# Mutating a nanobody against a Thioclava PemK/MazF toxin

The target is a type II toxin-antitoxin system PemK/MazF family toxin from Thioclava.

Target sequence: MLTALSKRTSTSPCETTRPWSETIKAGDIISFRFPLQNAPANERPKARPCLVLAVSVCDGQRWLCVAYGTTIRRKARNILGIDLSRDEAAASGLDRATGFCGTRTVVIRTNDPALCVCPALRTPVIGKLADQPRKRMRIVQTRLLKKLETADRR

Starting nanobody, numbered sequentially rather than by an antibody scheme: QVQLQESGGGLVQAGGSLRLSCAASGRLFMWLAMGWFRQAPGKEREFVTAIDSSGGDTNYADSVKGRFTISRDNAKNTAYLQMNSLKPEDTAVYYCAGAPFEAKTDAEDYDYWGQGTQVTVSS

Structure prediction before any mutation:
Amino acid sequence: MLTALSKRTSTSPCETTRPWSETIKAGDIISFRFPLQNAPANERPKARPCLVLAVSVCDGQRWLCVAYGTTIRRKARNILGIDLSRDEAAASGLDRATGFCGTRTVVIRTNDPALCVCPALRTPVIGKLADQPRKRMRIVQTRLLKKLETADRR
Amino acid sequence: QVQLQESGGGLVQAGGSLRLSCAASGRLFMWLAMGWFRQAPGKEREFVTAIDSSGGDTNYADSVKGRFTISRDNAKNTAYLQMNSLKPEDTAVYYCAGAPFEAKTDAEDYDYWGQGTQVTVSS
Repeated sequence: MLTALSKRTSTSPCETTRPWSETIKAGDIISFRFPLQNAPANERPKARPCLVLAVSVCDGQRWLCVAYGTTIRRKARNILGIDLSRDEAAASGLDRATGFCGTRTVVIRTNDPALCVCPALRTPVIGKLADQPRKRMRIVQTRLLKKLETADRR
Repeated sequence: QVQLQESGGGLVQAGGSLRLSCAASGRLFMWLAMGWFRQAPGKEREFVTAIDSSGGDTNYADSVKGRFTISRDNAKNTAYLQMNSLKPEDTAVYYCAGAPFEAKTDAEDYDYWGQGTQVTVSS
């Protein structure tokens, strides 16, 4: 479905490169088998583009807050959503219009087995939000943190 | 509601060092980018330094690079500002601030603010 970014972050045999888990940032798009809500327990989720909304460190482990992504057929949801047009998706390294749902998120470690690491590129990262959708991501990030703050009052 | 409280300010001679702390209430600190700003009397608040929620992305104002170091300890819900080689020009009220996830250099991008701690550097 999605084409990996062959030129997103070039690594050269002559240069020292850091592992993706140390350089991943909010705004990166990853290939991840996002957990299914309505599928049989034995069904393996398919890899899909998912948006990294946040990175943190706890107990020496890096954690990612990851938003569900899907190709856009019905753009009826604007609740904490970041919808990429075809042009925005292409500028972000994706091959078709894609929407990310900020209300459907999971928090995972960087060693989560559902991350789909490309063997040749040694990274699950398949893109990075272009500047314009990145401005919309900030709004989603602010609203997400406010929702988490309300839930954490007790 | 996240509340931020600075500590560690005081009077120090030029060339000296201080470490400021910013303690946060609640469990959301690990998701906050943290910034330090300062304001001298009669001047606008200026950016000093910031660190993202992961600790991996830091920014420093040119005037403090090489002398100040920002760090964070998510287990203690605390950000730190180590200030070395202090100059009288560093005299100001120092404020810590929090924003969602990513470090920013503009004060308008920060949603949570401490009450400030005075740093005075004497000649």

All structures and binding changes described here are computational predictions, not experimental observations.

## Ser53Glu

The first mutant puts glutamate in place of CDR2 Ser53, which hydrogen-bonds to the backbone of target Val55. The predicted outcome is a large decline in binding, so the starting nanobody remains the current lead.

The mutant cannot be placed reliably on the target, leaving no new contacts to inspect. A long, charged side chain may fit poorly so close to the target's strand.

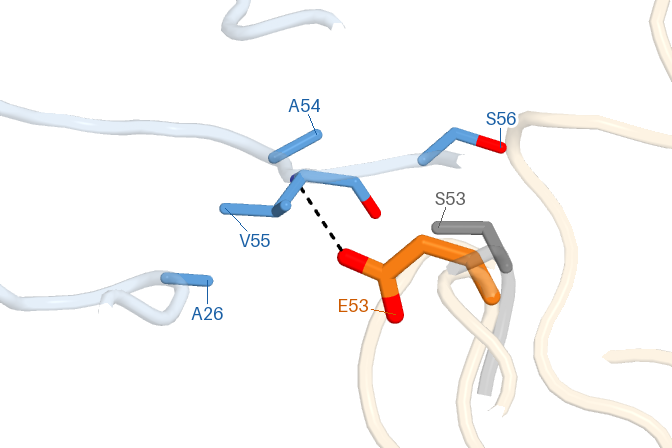
Ser53Glu near target Ala26, Ala54, Val55 and Ser56, with the old side chain in gray, the new one in orange and target residues in blue. These views use one predicted model apiece and draw its polar contacts as dashes; only those that persist from model to model count as bonds in the text.

## Arg27Gly + Met30Trp

In CDR1, Arg27 rests against target Asp152 and makes a backbone hydrogen bond to it, while Met30 makes one to target Ser56. The double mutant is predicted to bind about as well as the current lead, and is not kept.

Gly27 only grazes target Asp152, whereas Trp30 keeps its backbone bond and packs against target Ser56, Cys58 and Trp63. A loss and a gain may cancel, or neither may matter much.

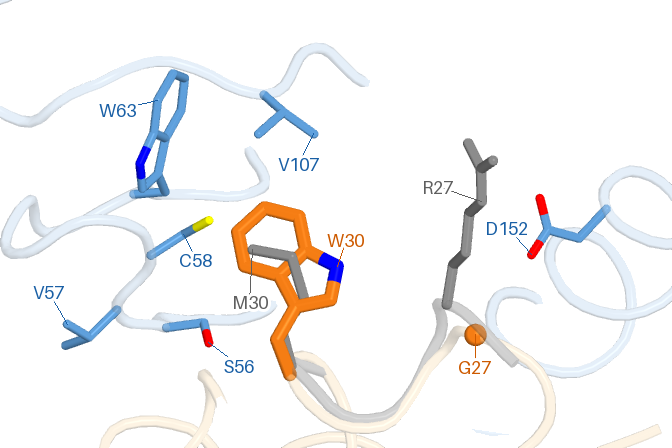
Arg27Gly + Met30Trp, with target Ser56, Cys58, Trp63 and Asp152.

## Glu102Asp

CDR3 Glu102 touches target Ala26 and forms a salt bridge with target Arg134. When it is shortened to aspartate, binding is expected to weaken sharply, so glutamate stays.

Asp102 retains the salt bridge and hydrogen-bonds to target Gln141, but loses the Ala26 packing. Binder Arg27 also loses its bond to target Asp152. Charge alone appears insufficient, and reach probably matters too.

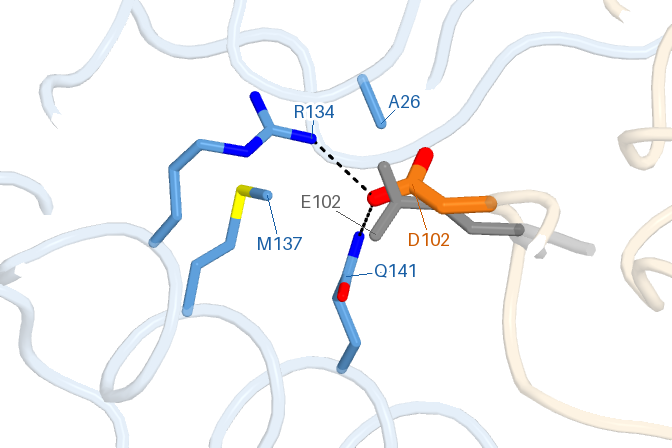
Glu102Asp among target Ala26, Arg134, Met137 and Gln141.

## Lys104Arg

CDR3 Lys104, which sits near the like charge of target Arg138, becomes arginine. Predicted binding strength is higher than for the current lead, and this mutant takes its place.

The two positive charges remain close, but Arg104 now packs against target Arg138 and hydrogen-bonds to target Gln141. Its flat guanidinium group can both stack and donate hydrogen bonds, which plausibly outweighs the repulsion.

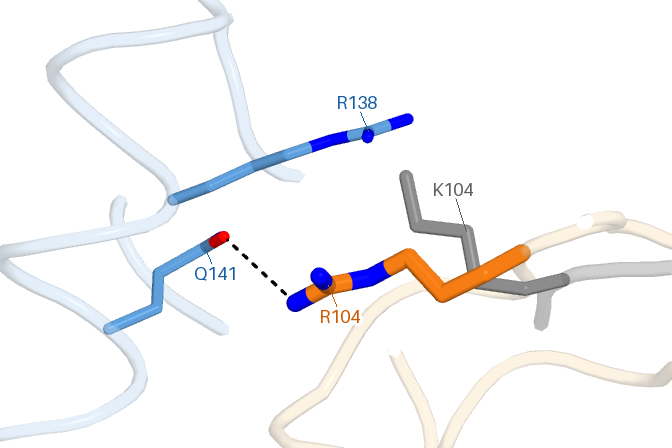
Lys104Arg beside target Arg138 and Gln141.

## Pro100Met

Methionine replaces CDR3 Pro100, which lies against Gln141, Thr142 and Leu145 on a target helix. The modelled interface is much less stable, and the mutation is dropped.

No trustworthy bound arrangement emerges. Proline is compact and restricts the backbone, so a longer, flexible residue could both crowd the helix and loosen the loop.

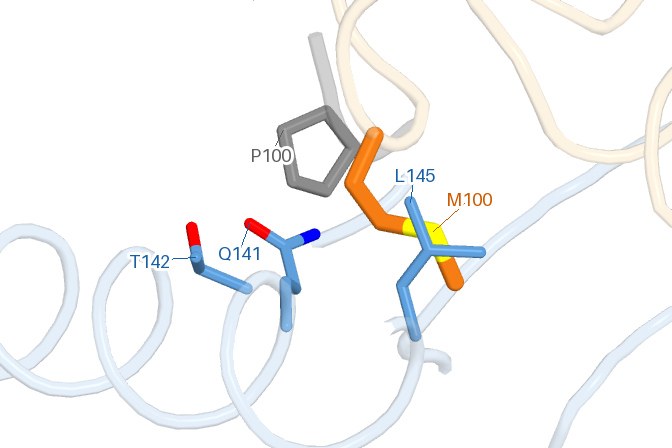
Pro100Met against target Gln141, Thr142 and Leu145.

## Glu102Leu

In the current lead, Glu102 packs against target Ala26 and Gln141, hydrogen-bonds to the latter, and pairs with target Arg134. Here it becomes leucine. The computed result is a steep decline in binding, and the lead is unchanged.

Leu102 keeps only the Ala26 contact. A hydrocarbon side chain can supply neither polar interaction, which likely explains the cost.

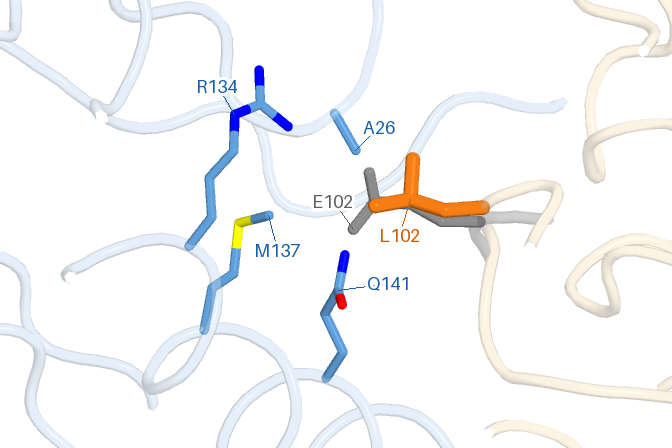
Glu102Leu with target Ala26, Arg134, Met137 and Gln141.

## Phe101Leu

CDR3 Phe101 spans Ala54 on a target strand and Gln141, Leu144 and Leu145 on the target helix. The leucine mutant is predicted to bind far worse and is discarded.

Its position on the target is too uncertain to read contacts from. Hydrophobicity alone seems inadequate, perhaps because it takes a broad ring to fill the space between strand and helix.

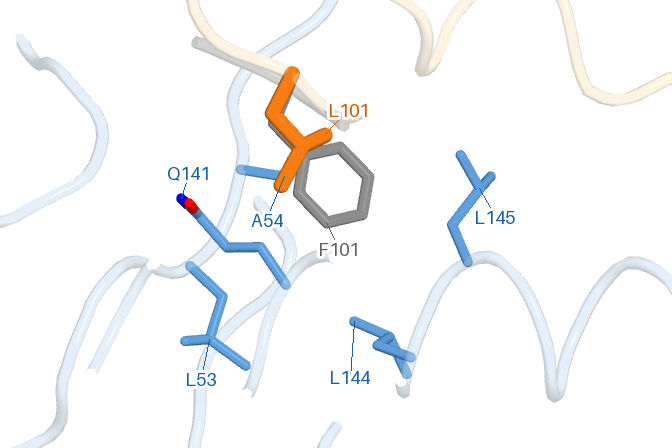
Phe101Leu among target Leu53, Ala54, Gln141, Leu144 and Leu145.

## Asp109Ser

CDR3 Asp109 forms a salt bridge with target Arg138. When serine is substituted, predicted binding stays about the same, and the current lead keeps aspartate.

Ser109 makes no persistent target contact, and binder Trp31 loses its packing against target Leu148. The salt bridge apparently adds little, as often happens when water competes for the charges.

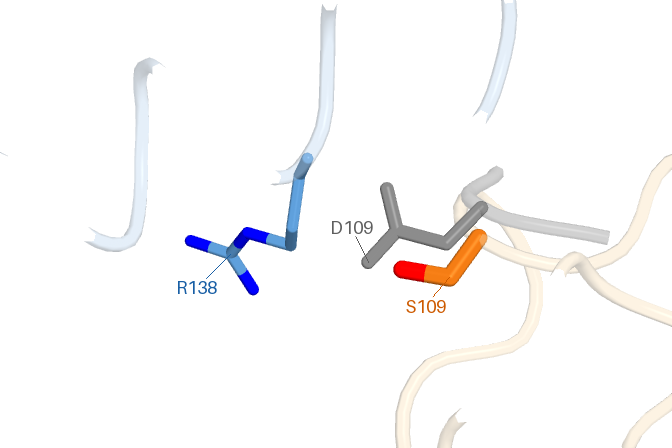
Asp109Ser near target Arg138.

## Pro100Arg

This mutant puts arginine at binder Pro100, the residue resting on target Gln141, Thr142 and Leu145. Computed binding strength is lower than for the current lead, so proline stays.

Arg100 keeps that packing and adds hydrogen bonds to target Thr142 and the backbone of target Arg138. However, it brings another positive charge near Arg138, and binder Arg104 loses its bond to target Gln141. As with methionine, giving up proline's compact rigidity may be costly.

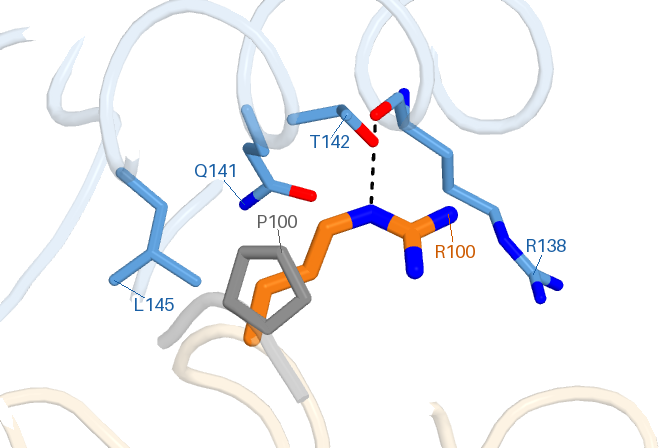
Pro100Arg with target Arg138, Gln141, Thr142 and Leu145.

## Ala33Gly + Asp109Glu

CDR1 Ala33 has no lasting target contact, while CDR3 Asp109 pairs with target Arg138. After both mutations the interface is predicted to be more stable, and this becomes the current lead, with Arg104 retained.

Gly33 also stays clear of the target, and Glu109 forms the same salt bridge, so the contacts do not explain the gain. Longer reach or a relaxed CDR1 could contribute, but neither mutation can be credited alone.

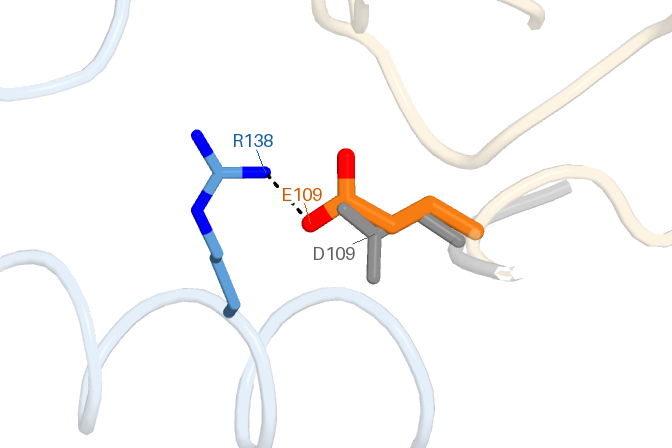
Asp109Glu beside target Arg138.

## Glu102Asn

Asparagine replaces binder Glu102, which engages target Ala26, Arg134 and Gln141. The prediction is a large drop in binding, and the mutation is not carried forward.

Asn102 hydrogen-bonds to target Gln141 and the backbone of target Ala26, but the salt bridge is gone. Farther away, binder Met30 and Asn74 lose contacts with target Cys58 and Val57, respectively. A short, neutral amide seems a poor substitute for the longer acid.

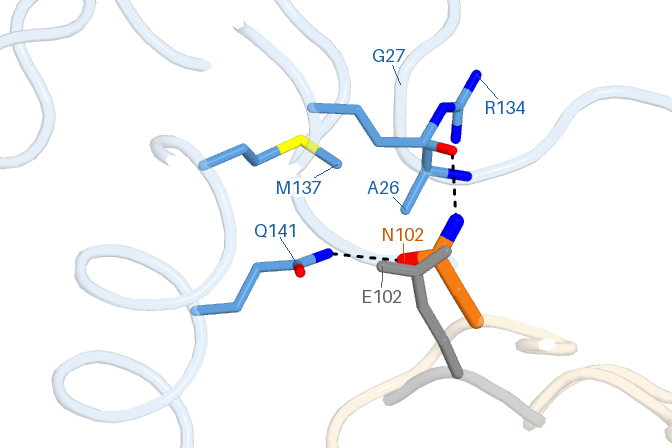
Glu102Asn among target Ala26, Gly27, Arg134, Met137 and Gln141.

## Ser53Phe + Phe101Pro

Binder Ser53 bonds to the backbone of target Val55, and binder Phe101 contacts target Ala54, Gln141, Leu144 and Leu145. This double mutant is modelled as binding far worse, leaving the current lead in place.

There is no dependable picture of the complex. Added bulk at 53 and loss of the ring at 101 both echo earlier setbacks, but their effects cannot be separated here.

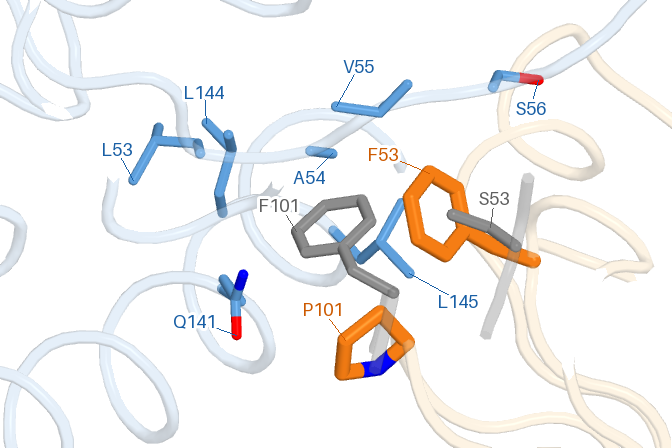
Ser53Phe + Phe101Pro, with target Ala54, Val55, Ser56, Gln141, Leu144 and Leu145.

## Glu109Tyr

Binder Glu109 forms a salt bridge with target Arg138. When it becomes tyrosine, binding is expected to weaken, so glutamate is retained.

Tyr109 packs against Arg138 and makes a backbone hydrogen bond to it, and binder Leu28 gains contact with target Leu145. However, binder Arg104 and Tyr112 lose their hydrogen bonds to target Gln141 and Glu149. Since serine is tolerated at 109 in an earlier lead, disruption by the bulky ring may matter more than the missing charge.

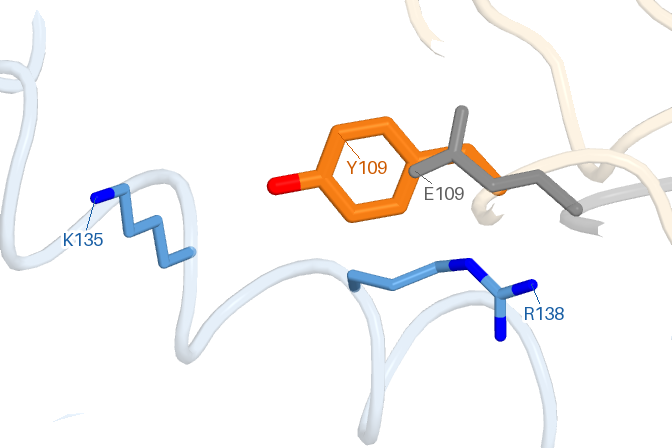
Glu109Tyr near target Lys135 and Arg138.

## Ser53Pro

Proline replaces binder Ser53, whose hydroxyl bonds to the backbone of target Val55. Predicted binding strength is higher, making this the current lead.

Pro53 trades that bond for packing against target Ser56. Elsewhere, binder Trp31 gains contact with target Cys65, while target Glu149 picks up a backbone hydrogen bond from binder Val2 and packing from binder Tyr112. A small, rigid residue may shape CDR2 so that the whole nanobody seats better.

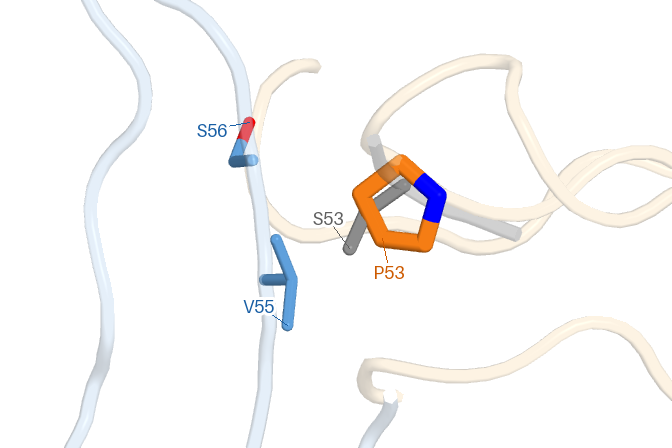
Ser53Pro beside target Val55 and Ser56.

## Leu28Val + Pro53Arg

CDR1 Leu28 touches target Leu148 and Glu149, and CDR2 Pro53 touches target Ser56. With both mutated, the computed interface is much less stable, and neither mutation is kept.

Val28 keeps its contacts and adds target Leu145. Arg53 hydrogen-bonds to target Val55 and Ser56, and binder Trp31 and Leu32 gain packing. Yet binder Ser54 loses its backbone pairing and packing with target Val55, and binder Val2 loses its bond to target Glu149. Arginine may push CDR2 out of position, though Val28 could share the blame.

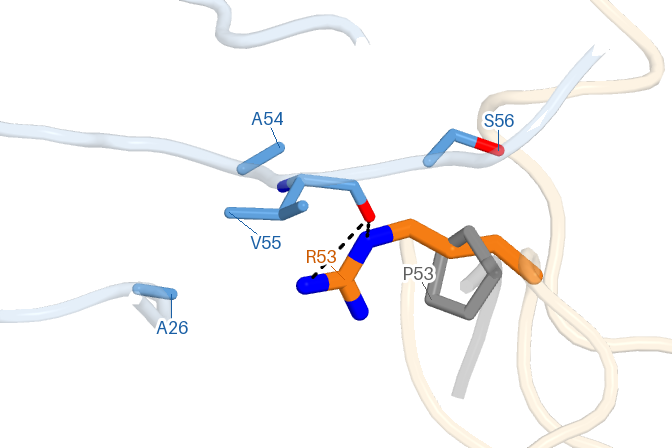
Pro53Arg near target Ala26, Ala54, Val55 and Ser56.

## Glu102Ser

Binder Glu102, still contacting target Ala26, Arg134 and Gln141, is changed to serine. The predicted outcome is a decline in binding, so the current lead stands.

Ser102 only brushes target Gln141, although binder Glu109 gains packing against target Arg138. Losing both reach and charge is the likely cause. The contacts do not explain why serine costs less than the other replacements, which are made in earlier leads.

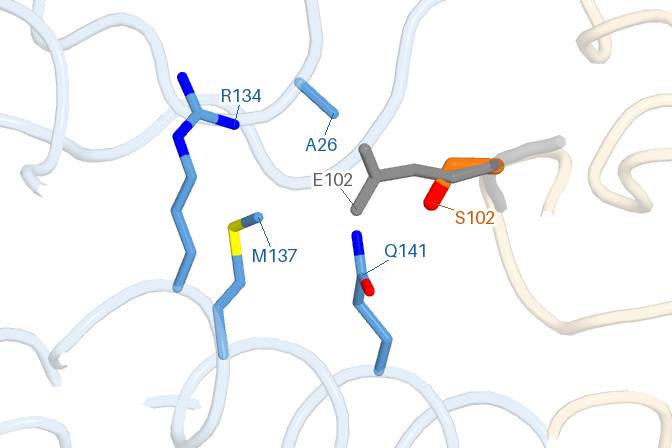
Glu102Ser with target Ala26, Arg134, Met137 and Gln141.

## What this target wants from a binder

The best design overall carries Ala33Gly + Ser53Pro + Lys104Arg + Asp109Glu. It is predicted to bind far better than the starting nanobody, with a confidently modelled interface.

Final sequence: QVQLQESGGGLVQAGGSLRLSCAASGRLFMWLGMGWFRQAPGKEREFVTAIDPSGGDTNYADSVKGRFTISRDNAKNTAYLQMNSLKPEDTAVYYCAGAPFEARTDAEEYDYWGQGTQVTVSS

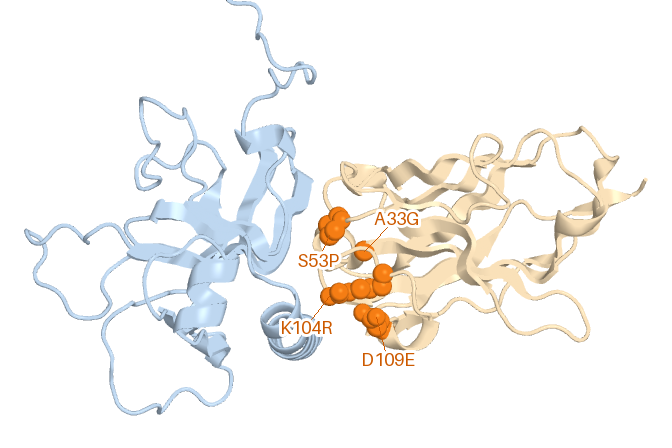
The whole final complex, with the target in pale blue, the binder in pale orange and side chains that differ from the start as orange spheres.

The predictions favor a closely fitted CDR3. That means compact proline at 100 against the target helix, phenylalanine at 101 between helix and strand, and glutamate at 102 reaching target Ala26, Arg134 and Gln141. Arginine is preferred to lysine at binder position 104, despite the nearby target Arg138. Binder position 109 is more forgiving, and its glutamate is shown to help only in combination with Gly33.

Along the target strand, the predictions favor a small residue at binder position 53, with proline the best tried, and an intact backbone pairing between binder Ser54 and target Val55. Binder Leu28, Met30, Trp31 and Tyr112 supply the surrounding packing, though none is tested alone.

The predictions argue against long or bulky residues at binder positions 53 and 100, removing the ring at 101, shortening or neutralizing 102, and tyrosine at 109. New contacts are not necessarily a gain when they come at the expense of a neighbor's hydrogen bonds.